Researcher: The target is a transposase IS200-like domain-containing protein from Chryseobacterium: MKKNIYPLEAECFYHIFNRGINSQKIFFNDRNYHYFIKLMESKLSSVVNIYAYCLLQNHFHILVKIKSEKEIRLIFPHKDTIEVSKIISQQFSNMFSSYTQAINKQLRKNRKII

The starting antibody Fv, numbered sequentially along each chain, is: VH: EVQLVQSGAEVKKPGASVKVSCKASGYTFTRYVIYWVRQAPGQGLEWIGEIYPRSGDTNFNEKFKSRATLTVDTSTSTAYLELSSLRSEDTAVYYCARDGLPDYWGQGTLVTVSS VL: DIQMTQSPSSLSASVGDRVTITCKASQNVNDLRAWFQQKPGKAPKGLIRSVDILASGVPSRFSGSGSGTDFTLTISSLQPEDFATYYCQQEDMLPSTFGQGTKVEIK

The two are predicted to dock like this:
Amino acid sequence: MKKNIYPLEAECFYHIFNRGINSQKIFFNDRNYHYFIKLMESKLSSVVNIYAYCLLQNHFHILVKIKSEKEIRLIFPHKDTIEVSKIISQQFSNMFSSYTQAINKQLRKNRKII
Amino acid sequence: EVQLVQSGAEVKKPGASVKVSCKASGYTFTRYVIYWVRQAPGQGLEWIGEIYPRSGDTNFNEKFKSRATLTVDTSTSTAYLELSSLRSEDTAVYYCARDGLPDYWGQGTLVTVSS
Amino acid sequence: DIQMTQSPSSLSASVGDRVTITCKASQNVNDLRAWFQQKPGKAPKGLIRSVDILASGVPSRFSGSGSGTDFTLTISSLQPEDFATYYCQQEDMLPSTFGQGTKVEIK
């Protein structure tokens, strides 16, 4: 997954997607879809309103609107010295990193079984 | 708003079965995982398993897999835990919980297993 | 299975104290699922999800941090209603597991 080099701005709409580097599967079972949705709720919904999403076996699309700065400050009261744009980008990074690490762990386990 | 209401306390003899109900309200039942946790007197929390109400798929702690059954009735928005071949060490408060942000927990059901 | 070990198992503290509870996983955890508060005779209450996301209605004196195997719950200024038992939880690998709990008592 490529890093964003531009800050995500409060109250703006974004289309978030991943095409899979070589069309490899992103989701292998129902637990994977559920975990991704749960990360969207826990990580992204803290900083965005999710308007639509489509999760396919080898790619995803998420349409979001970034929350207002005031809303984000209420959710992250202990990050008052951190720029809101960094709080936002960190939640996206945390979500995708968490999902990727879980899938990598799952794939290592499945390889040993086979 | 979101509520999980569990069935009442149960007293059972060793070898019997118990079925605890968990009626959900205030949200779309099929969108959220229901999981079950137990707590023996004076002890910590122990995860029993989870059920995906839309599909009925389950995952269990191996400790309980041979004796526990999780089901749902989507028409009544109710989840069930059935635990068979009860032993005295199964004496605990049994909780259902909805997985989400936030979690919502039932009030707990005390199951006492004594001879 | 991933074991979660909390430190300390119990502590005594006064109102106004800063309290720190740690949770150590037996292997890397991608995302600590939750911290719960439980009072006697009550169901657990979610405080924090996904390491550091405060649940709605939870006072800002509660915070979470950590990564890898080491996670922390902090109460910046202990209040009378905060005397309870606290649990961490992981769900990175099934079965989901809880720490053994940390009891916070009045000094």
């Amino acid at each position: 997954m490529k890093k964003n080099i531009y800050p995500l701005e409060a109250e703006c709409f974004y289309h978030i997607f991943n095409r899979g580097i070589n069309s490899q599967k992103i989701f292998f079972n129902d637990r994977n879809y559920h975990y991704f949705i749960k990360l969207m709720e826990s990580k992204l919904s803290s900083v965005v309103n999710i308007y639509a999403y489509c999760l396919l076996q080898n790619h995803f699309h998420i349409l979001v609107k970034i929350k207002s700065e005031k809303e984000i400050r209420l959710i992250f009261p202990h990050k008052d010295t951190i720029e809101v744009s960094k709080i936002i980008s960190q939640q996206f990074s945390n979500m995708f990193s968490s999902y990727t690490q879980a899938i990598n762990k799952q794939l290592r386990k499945n390889r040993k079984i086979i | 708003e979101v509520q999980l209401v569990q069935s009442g306390a149960e007293v059972k003899k060793p070898g019997a079965s118990v079925k605890v109900s968990c009626k959900a309200s205030g949200y779309t039942f099929t969108r959220y995982v229901i999981y079950w946790v137990r707590q023996a007197p004076g002890q910590g929390l122990e995860w029993i398993g989870e059920i995906y109400p839309r599909s009925g798929d389950t995952n269990f702690n191996e400790k309980f897999k041979s004796r526990a059954t999780l089901t749902v009735d989507t028409s009544t928005s109710t989840a069930y835990l059935e635990l068979s071949s009860l032993r005295s060490e199964d004496t605990a408060v049994y909780y259902c919980a909805r997985d989400g942000l936030p979690d919502y927990w039932g009030q707990g059901t005390l199951v006492t297993v004594s001879s | 299975d991933i074991q979660m070990t909390q430190s300390p198992s119990s502590l005594s503290a006064s109102v106004g104290d800063r309290v720190t509870i740690t949770c150590k996983a037996s292997q890397n955890v991608n995302d600590l699922r939750a911290w719960f508060q439980q009072k006697p005779g009550k169901a657990p209450k979610g405080l924090i999800r996904s390491v550091d996301i405060l649940a709605s209605g939870v006072p800002s004196r509660f915070s979470g941090s950590g990564s890898g195997t080491d996670f922390t719950l902090t109460i910046s200024s202990l209040q009378p209603e905060d005397f309870a038992t606290y649990y961490c939880q992981q769900e990175d690998m099934l079965p989901s597991t809880f720490g053994q709990g940390t009891k916070v008592e009045i000094k």

All the structures and outcomes we discuss are model predictions, and none is a measurement.

What does VL N28->R, in CDR-L1, do?

Modeller: The starting design has no reliable placement on the target, so the asparagine has no known partners. The substitution is predicted to be harmless but no help. The placement stays uncertain, and the starting design remains the template.

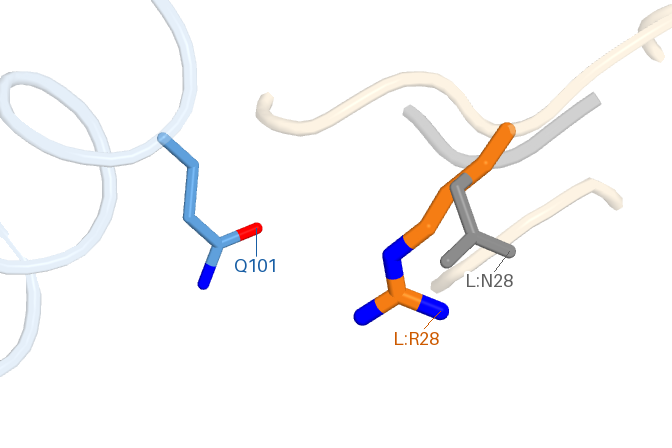
VL N28->R near target Q101, with the old side chain gray, the new one orange and the target's residues blue. The close-ups each come from a single predicted structure, whose polar contacts are dashed; a bond that most other predictions lack is treated as absent in the text.

Researcher: What about VL N30->W with VL D31->E, in the same loop?

Modeller: Neither original residue has contacts we can trust. The pair is predicted to be harmful and is dropped. With the complex still poorly defined, there is no structural explanation to offer.

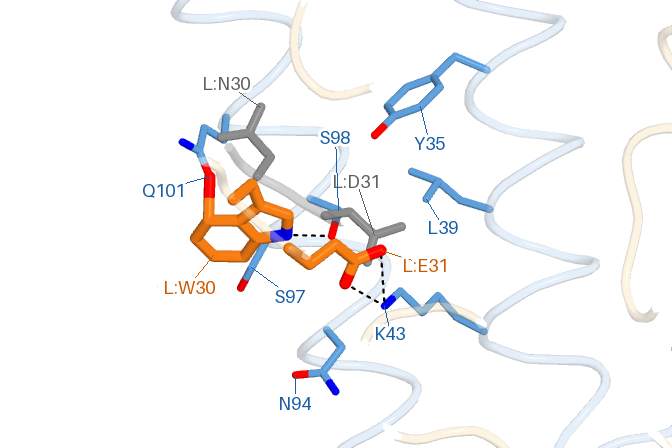
VL N30->W and VL D31->E near target Y35, K43, S98 and Q101.

Researcher: And VH L101->F, in CDR-H3?

Modeller: The leucine's partners are likewise unknown. The modelled interface improves, and this becomes the template. A credible pose emerges, with the phenylalanine against target E41 and S42 and its backbone hydrogen-bonded to E41. The broad, rigid ring probably helps seat the loop on that helix.

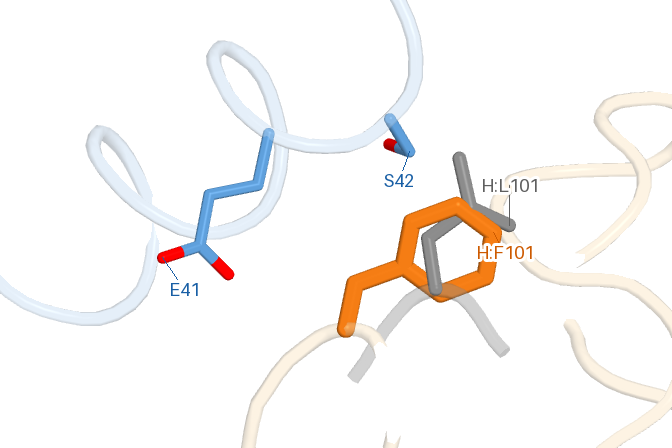
VH L101->F with target E41 and S42.

Researcher: What happens with VL N30->D and VL L94->D together?

Modeller: VL N30 hydrogen-bonds to target Y35 and S98, while VL L94, in CDR-L3, rests against target R31. The modelled interface deteriorates sharply, so the template stays. The pose becomes unreliable again, and this round cannot show whether one aspartate or the combination is responsible.

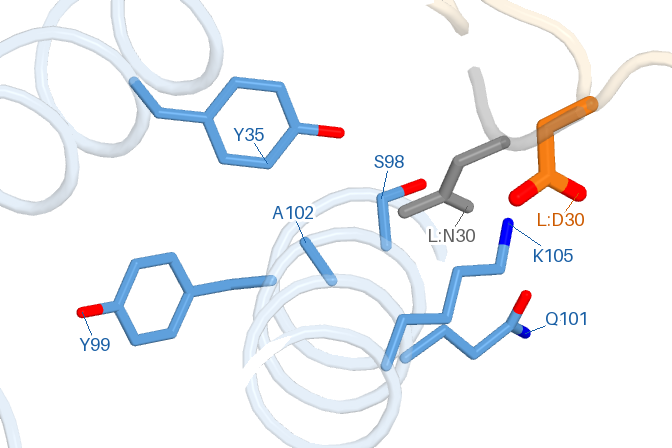
VL N30->D near target Y35, S98, Q101 and K105.

Researcher: How do VH D57->Y and VL P95->S fare?

Modeller: VH D57, in CDR-H2, sits close to the like-charged target D30. VL P95, in CDR-L3, has no lasting contact with the target. The pair is predicted to be highly advantageous and enters the template.

The tyrosine lies across target D30, R31 and H34, while the serine stays out of contact. The antibody also repositions: VH R31 and VH Y32 reach target E41, and VH E50 replaces VH D99 in a salt bridge with target K38. Relief of charge repulsion is a plausible cause, though the serine could contribute by changing its loop's shape.

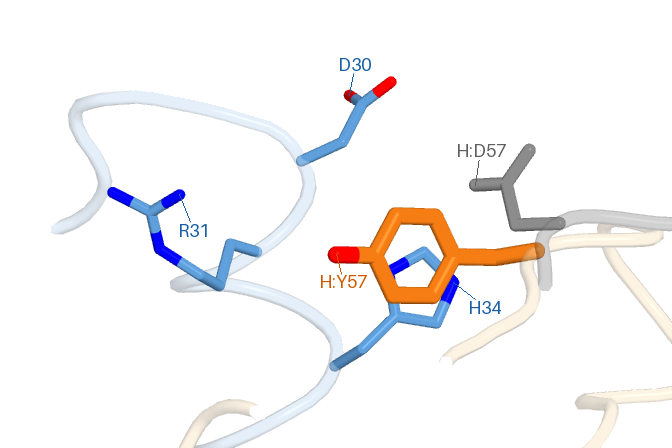
VH D57->Y with target D30, R31 and H34, the old binder superposed on the new pose.

Researcher: What of VH Y32->R with VL L32->E?

Modeller: VH Y32, in CDR-H1, leans on target E41, and VL L32, in CDR-L1, nestles among target Y35, K38 and L39. This combination is predicted to be damaging and is set aside. The arginine forms a salt bridge with E41, and the glutamate forms one with target K43 but leaves Y35 and K38. The new charge pairs may not repay the cost of taking charged groups out of water.

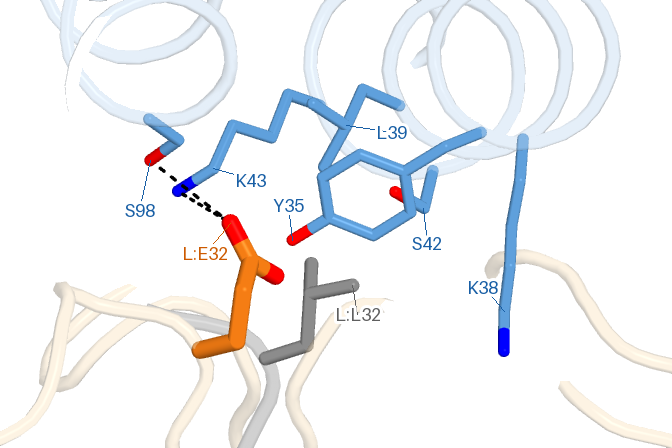
VL L32->E with target Y35, K38, L39 and K43.

Researcher: And VH R31->N with VL L32->Q?

Modeller: VH R31, in CDR-H1, has the salt bridge to target E41, and VL L32 has the same nonpolar contacts. The modelled interface deteriorates, so neither is kept. The asparagine finds no stable partner, while the glutamine retains target L39 and hydrogen-bonds to target S42. Either the lost bridge or a polar group in the leucine's place could be the cause.

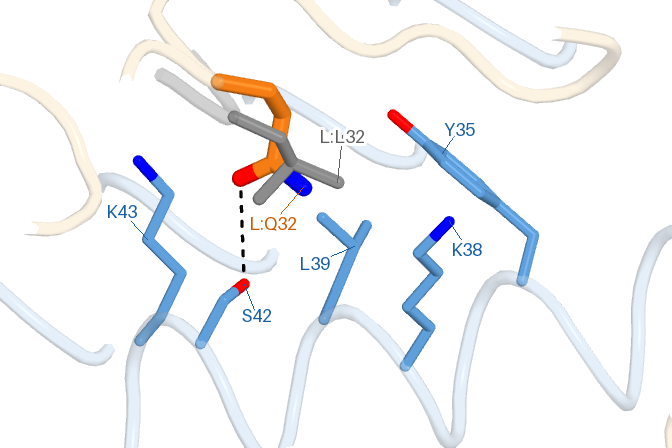
VL L32->Q with target Y35, K38, L39 and S42.

Researcher: What comes of VH D99->L with VL L54->N?

Modeller: VH D99, in CDR-H3, only grazes target E41. VL L54, in CDR-L2, contacts target I75 and P77, with a backbone hydrogen bond to I75. The pair is predicted to be tolerated, without displacing the template. The new leucine also just grazes E41, and the asparagine keeps P77 and the backbone bond, which needs no particular side chain. VH R31 trades its salt bridge for hydrogen bonds to target Y51 and Y53, so that bridge seems replaceable.

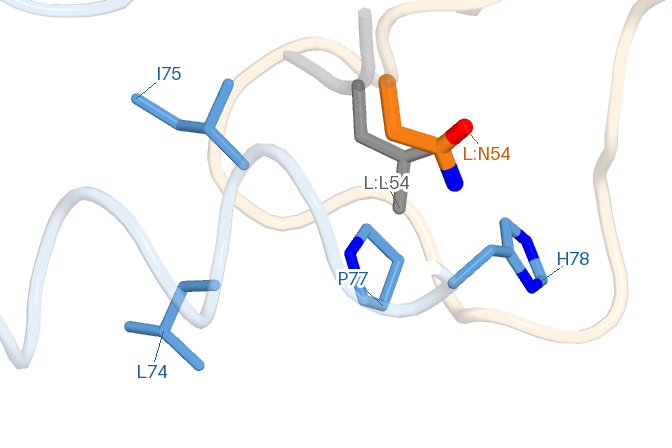
VL L54->N with target L74, I75, P77 and H78.

Researcher: What does VL N30->D do alone?

Modeller: In the present template, the asparagine hydrogen-bonds to target Q101. The substitution is predicted to be harmless, and the template stands. The aspartate bonds to target Y35 instead, apparently an even exchange. The earlier pair containing it was built on a different template, so this does not settle what happened there.

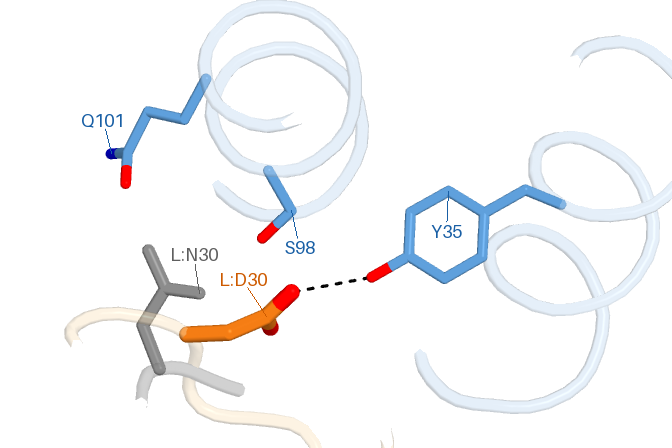
VL N30->D with target Y35, S98 and Q101.

Researcher: How about VL L32->P with VL L94->Y?

Modeller: VL L32 touches target Y35, K38 and L39, and VL L94 touches target R31. The modelled interface holds level, and the template is unchanged. The tyrosine stays against R31, which gains hydrogen bonds from VH N59 and the VL M93 backbone. Proline keeps only L39, so losing Y35 and K38 need not be costly. Staying nonpolar may matter more, although every substitution at VL L32 comes with a second change.

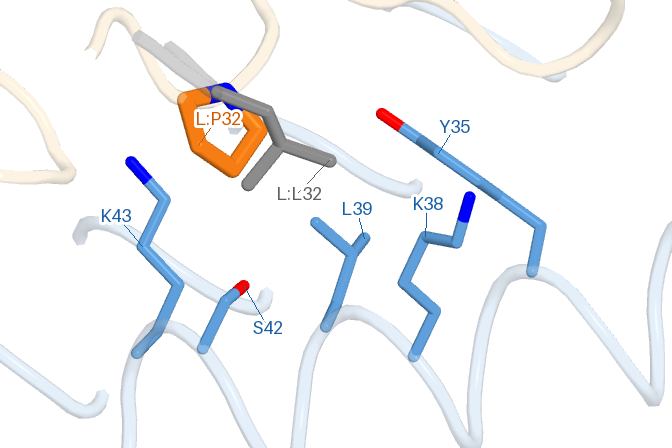
VL L32->P with target Y35, K38 and L39.

Researcher: And VL D31->N with VL D92->L?

Modeller: VL D31 brushes target K43 and S98, and VL D92, in CDR-L3, makes a backbone hydrogen bond to target K38. Together they are predicted to be severely damaging and are discarded. The asparagine still skims K43, the leucine loses contact, and VH R31 loses its bridge to target E41. Such light original contacts hardly explain so large an effect. Removing two negative charges facing a lysine-rich surface may be the reason.

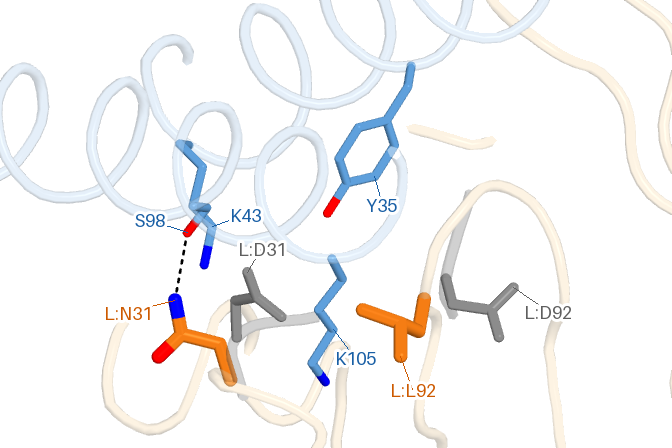
VL D31->N and VL D92->L with target Y35, K43, S98 and K105.

Researcher: What about VH D99->G?

Modeller: The aspartate has only its glancing contact with target E41. Removing the side chain is predicted to be tolerated, with no gain, so the template stays. Glycine makes no lasting contact. Along with the leucine result, this suggests the side chain contributes little in this pose.

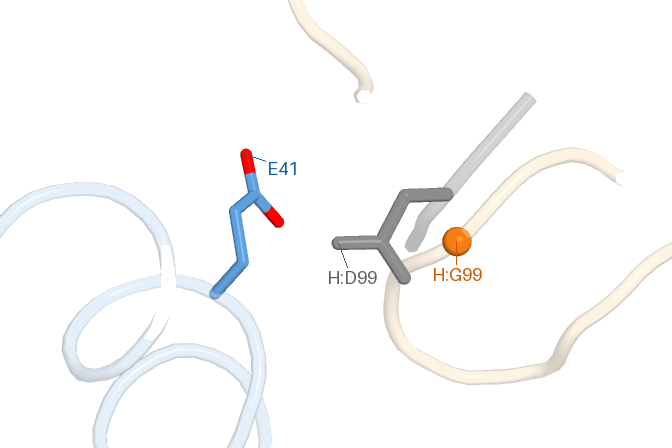
VH D99->G near target E41.

Researcher: And VH S55->T, in CDR-H2?

Modeller: The serine hydrogen-bonds to target H34. The modelled interface is essentially unchanged, and serine is retained. Threonine preserves the bond and adds some contact with the histidine, so the shared hydroxyl probably does what is needed.

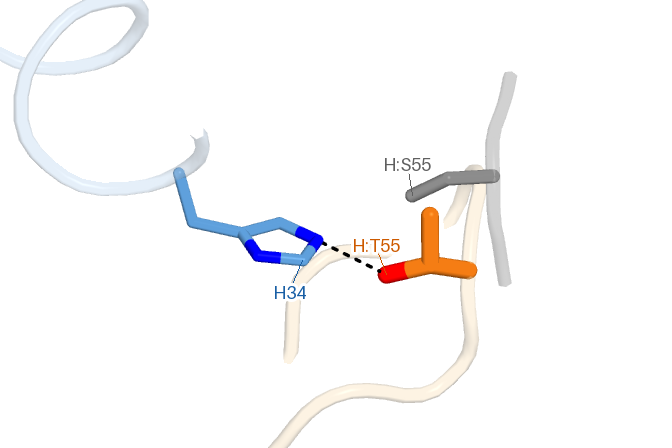
VH S55->T with target H34.

Researcher: What follows from VH Y57->G with VL L94->F?

Modeller: VH Y57 covers target D30, R31 and H34, and VL L94 also meets target R31. The pair is predicted to be harmless, leaving the template as it is. Glycine is left with a faint contact to H34, while phenylalanine stays against R31 and VH N59 gains a hydrogen bond to it. Either the tyrosine ring is dispensable or the other changes compensate.

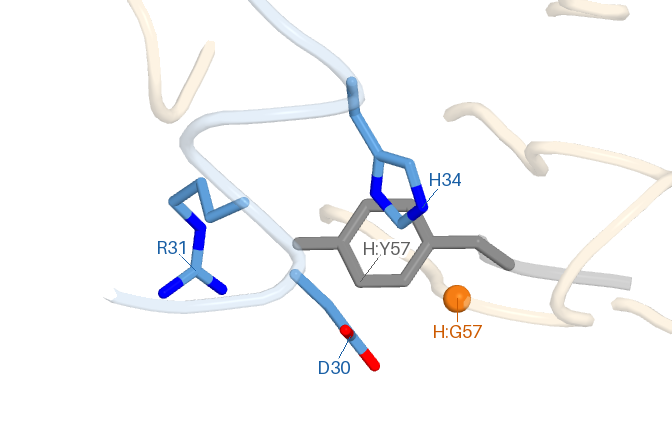
VH Y57->G with target D30, R31 and H34.

Researcher: How do VH R54->V and VL R49->Y turn out?

Modeller: VH R54, in CDR-H2, is at the fringe of target Y53. The framework residue VL R49 contacts target S42 and hydrogen-bonds to the backbone of target E41. The modelled interface neither improves nor deteriorates, so they are not adopted. Neither new residue holds a contact, but VH V33 and VH D99 engage target K38, perhaps offsetting the loss.

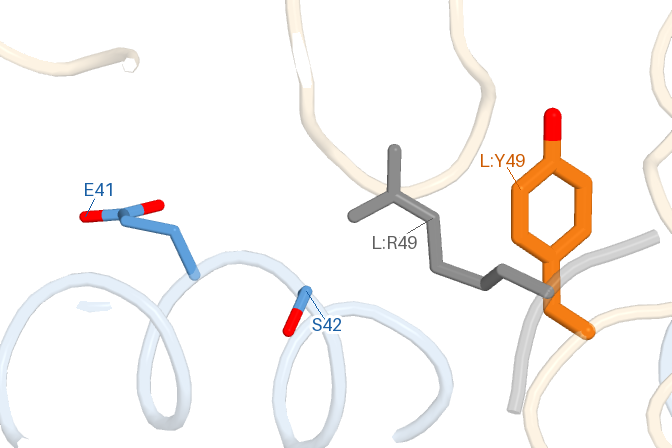
VL R49->Y near target E41 and S42.

Researcher: What does VH Y57->S do by itself?

Modeller: The tyrosine again starts out over target D30, R31 and H34. The substitution is predicted to be harmful, so tyrosine stays. Serine hydrogen-bonds to D30, but the antibody shifts. VH R31 and VH Y32 leave target E41, and VH E50 switches from target K38 to target R31. Given the glycine result, lost bulk may not be the whole explanation; the new bond may favor a poorer placement.

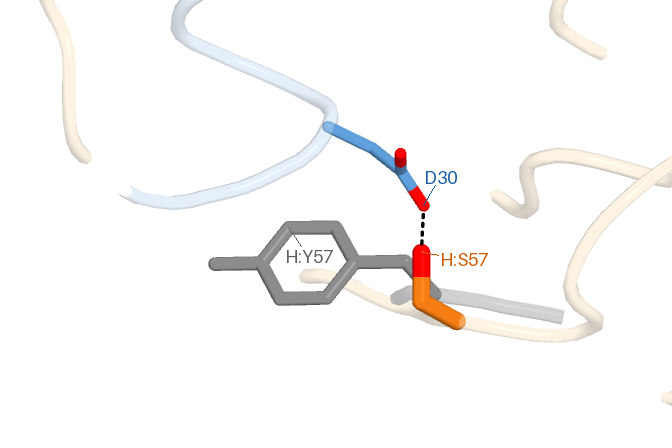
VH Y57->S with target D30, the old binder superposed on the new pose.

Researcher: And VL I53->D with VL L94->D?

Modeller: VL I53, in CDR-L2, lies against target S46 and F76, and VL L94 against target R31. The pair is predicted to be helpful and becomes the template. VL D53 keeps F76 and forms a salt bridge with target K79, while VL D94 forms one with target R31. VH F101 gains contact with F76, and VL L54 moves from target I75 and P77 to H78.

Charge complementarity is the likely reason, though neither substitution can take the credit alone. VL L94->D also belongs to the damaging pair in round four, so its effect may depend on the pose or the accompanying substitution.

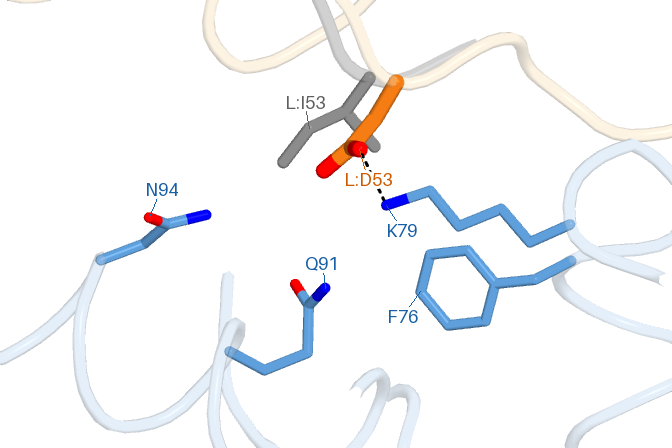
VL I53->D with target F76 and K79, the old binder superposed on the new pose.

Researcher: Which design is best overall?

Modeller: That one, carrying VH D57->Y, VH L101->F, VL I53->D, VL L94->D and VL P95->S. It is predicted to be far better than the start, although its modelled interface is only moderately confident.

Its sequence is: VH: EVQLVQSGAEVKKPGASVKVSCKASGYTFTRYVIYWVRQAPGQGLEWIGEIYPRSGYTNFNEKFKSRATLTVDTSTSTAYLELSSLRSEDTAVYYCARDGFPDYWGQGTLVTVSS VL: DIQMTQSPSSLSASVGDRVTITCKASQNVNDLRAWFQQKPGKAPKGLIRSVDDLASGVPSRFSGSGSGTDFTLTISSLQPEDFATYYCQQEDMDSSTFGQGTKVEIK

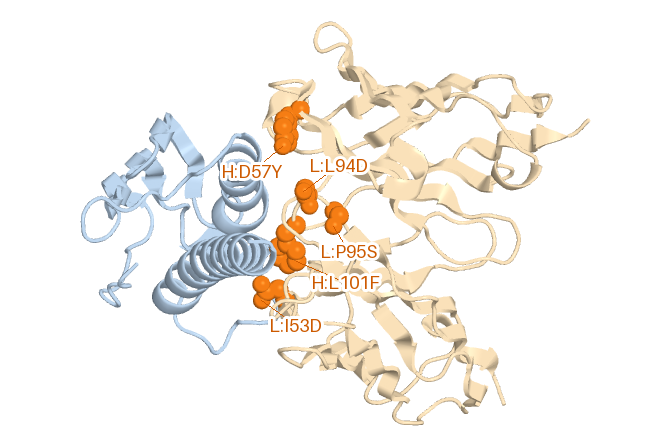
The whole final complex, with the target pale blue, the binder pale orange and side chains that differ from the start as orange spheres.

Researcher: So what does this target want from a binder?

Modeller: The predictions favor acidic side chains facing its basic ones. In the final model, VH E50 and VL E91 pair with target K38, VL D31 with target K43, VL D53 with target K79, VL D92 with target K105, and VL D94 with target R31.

They also favor an aromatic ring at VH F101, which ends up against target I75 and F76, and tyrosine at VH Y57, over target R31 and H34. A small hydroxyl side chain suits VH S55 beside that histidine. VH R31 and VH Y32 cover target E41, while VL M93 lies among target R31, N32, Y35 and A102.

They argue against serine at VH Y57 and, on evidence from paired substitutions only, against an acid there near target D30, polar replacements for VL L32, and neutralizing VL D31 and VL D92 together. An added salt bridge or hydrogen bond is not enough for a predicted gain if the surrounding fit suffers.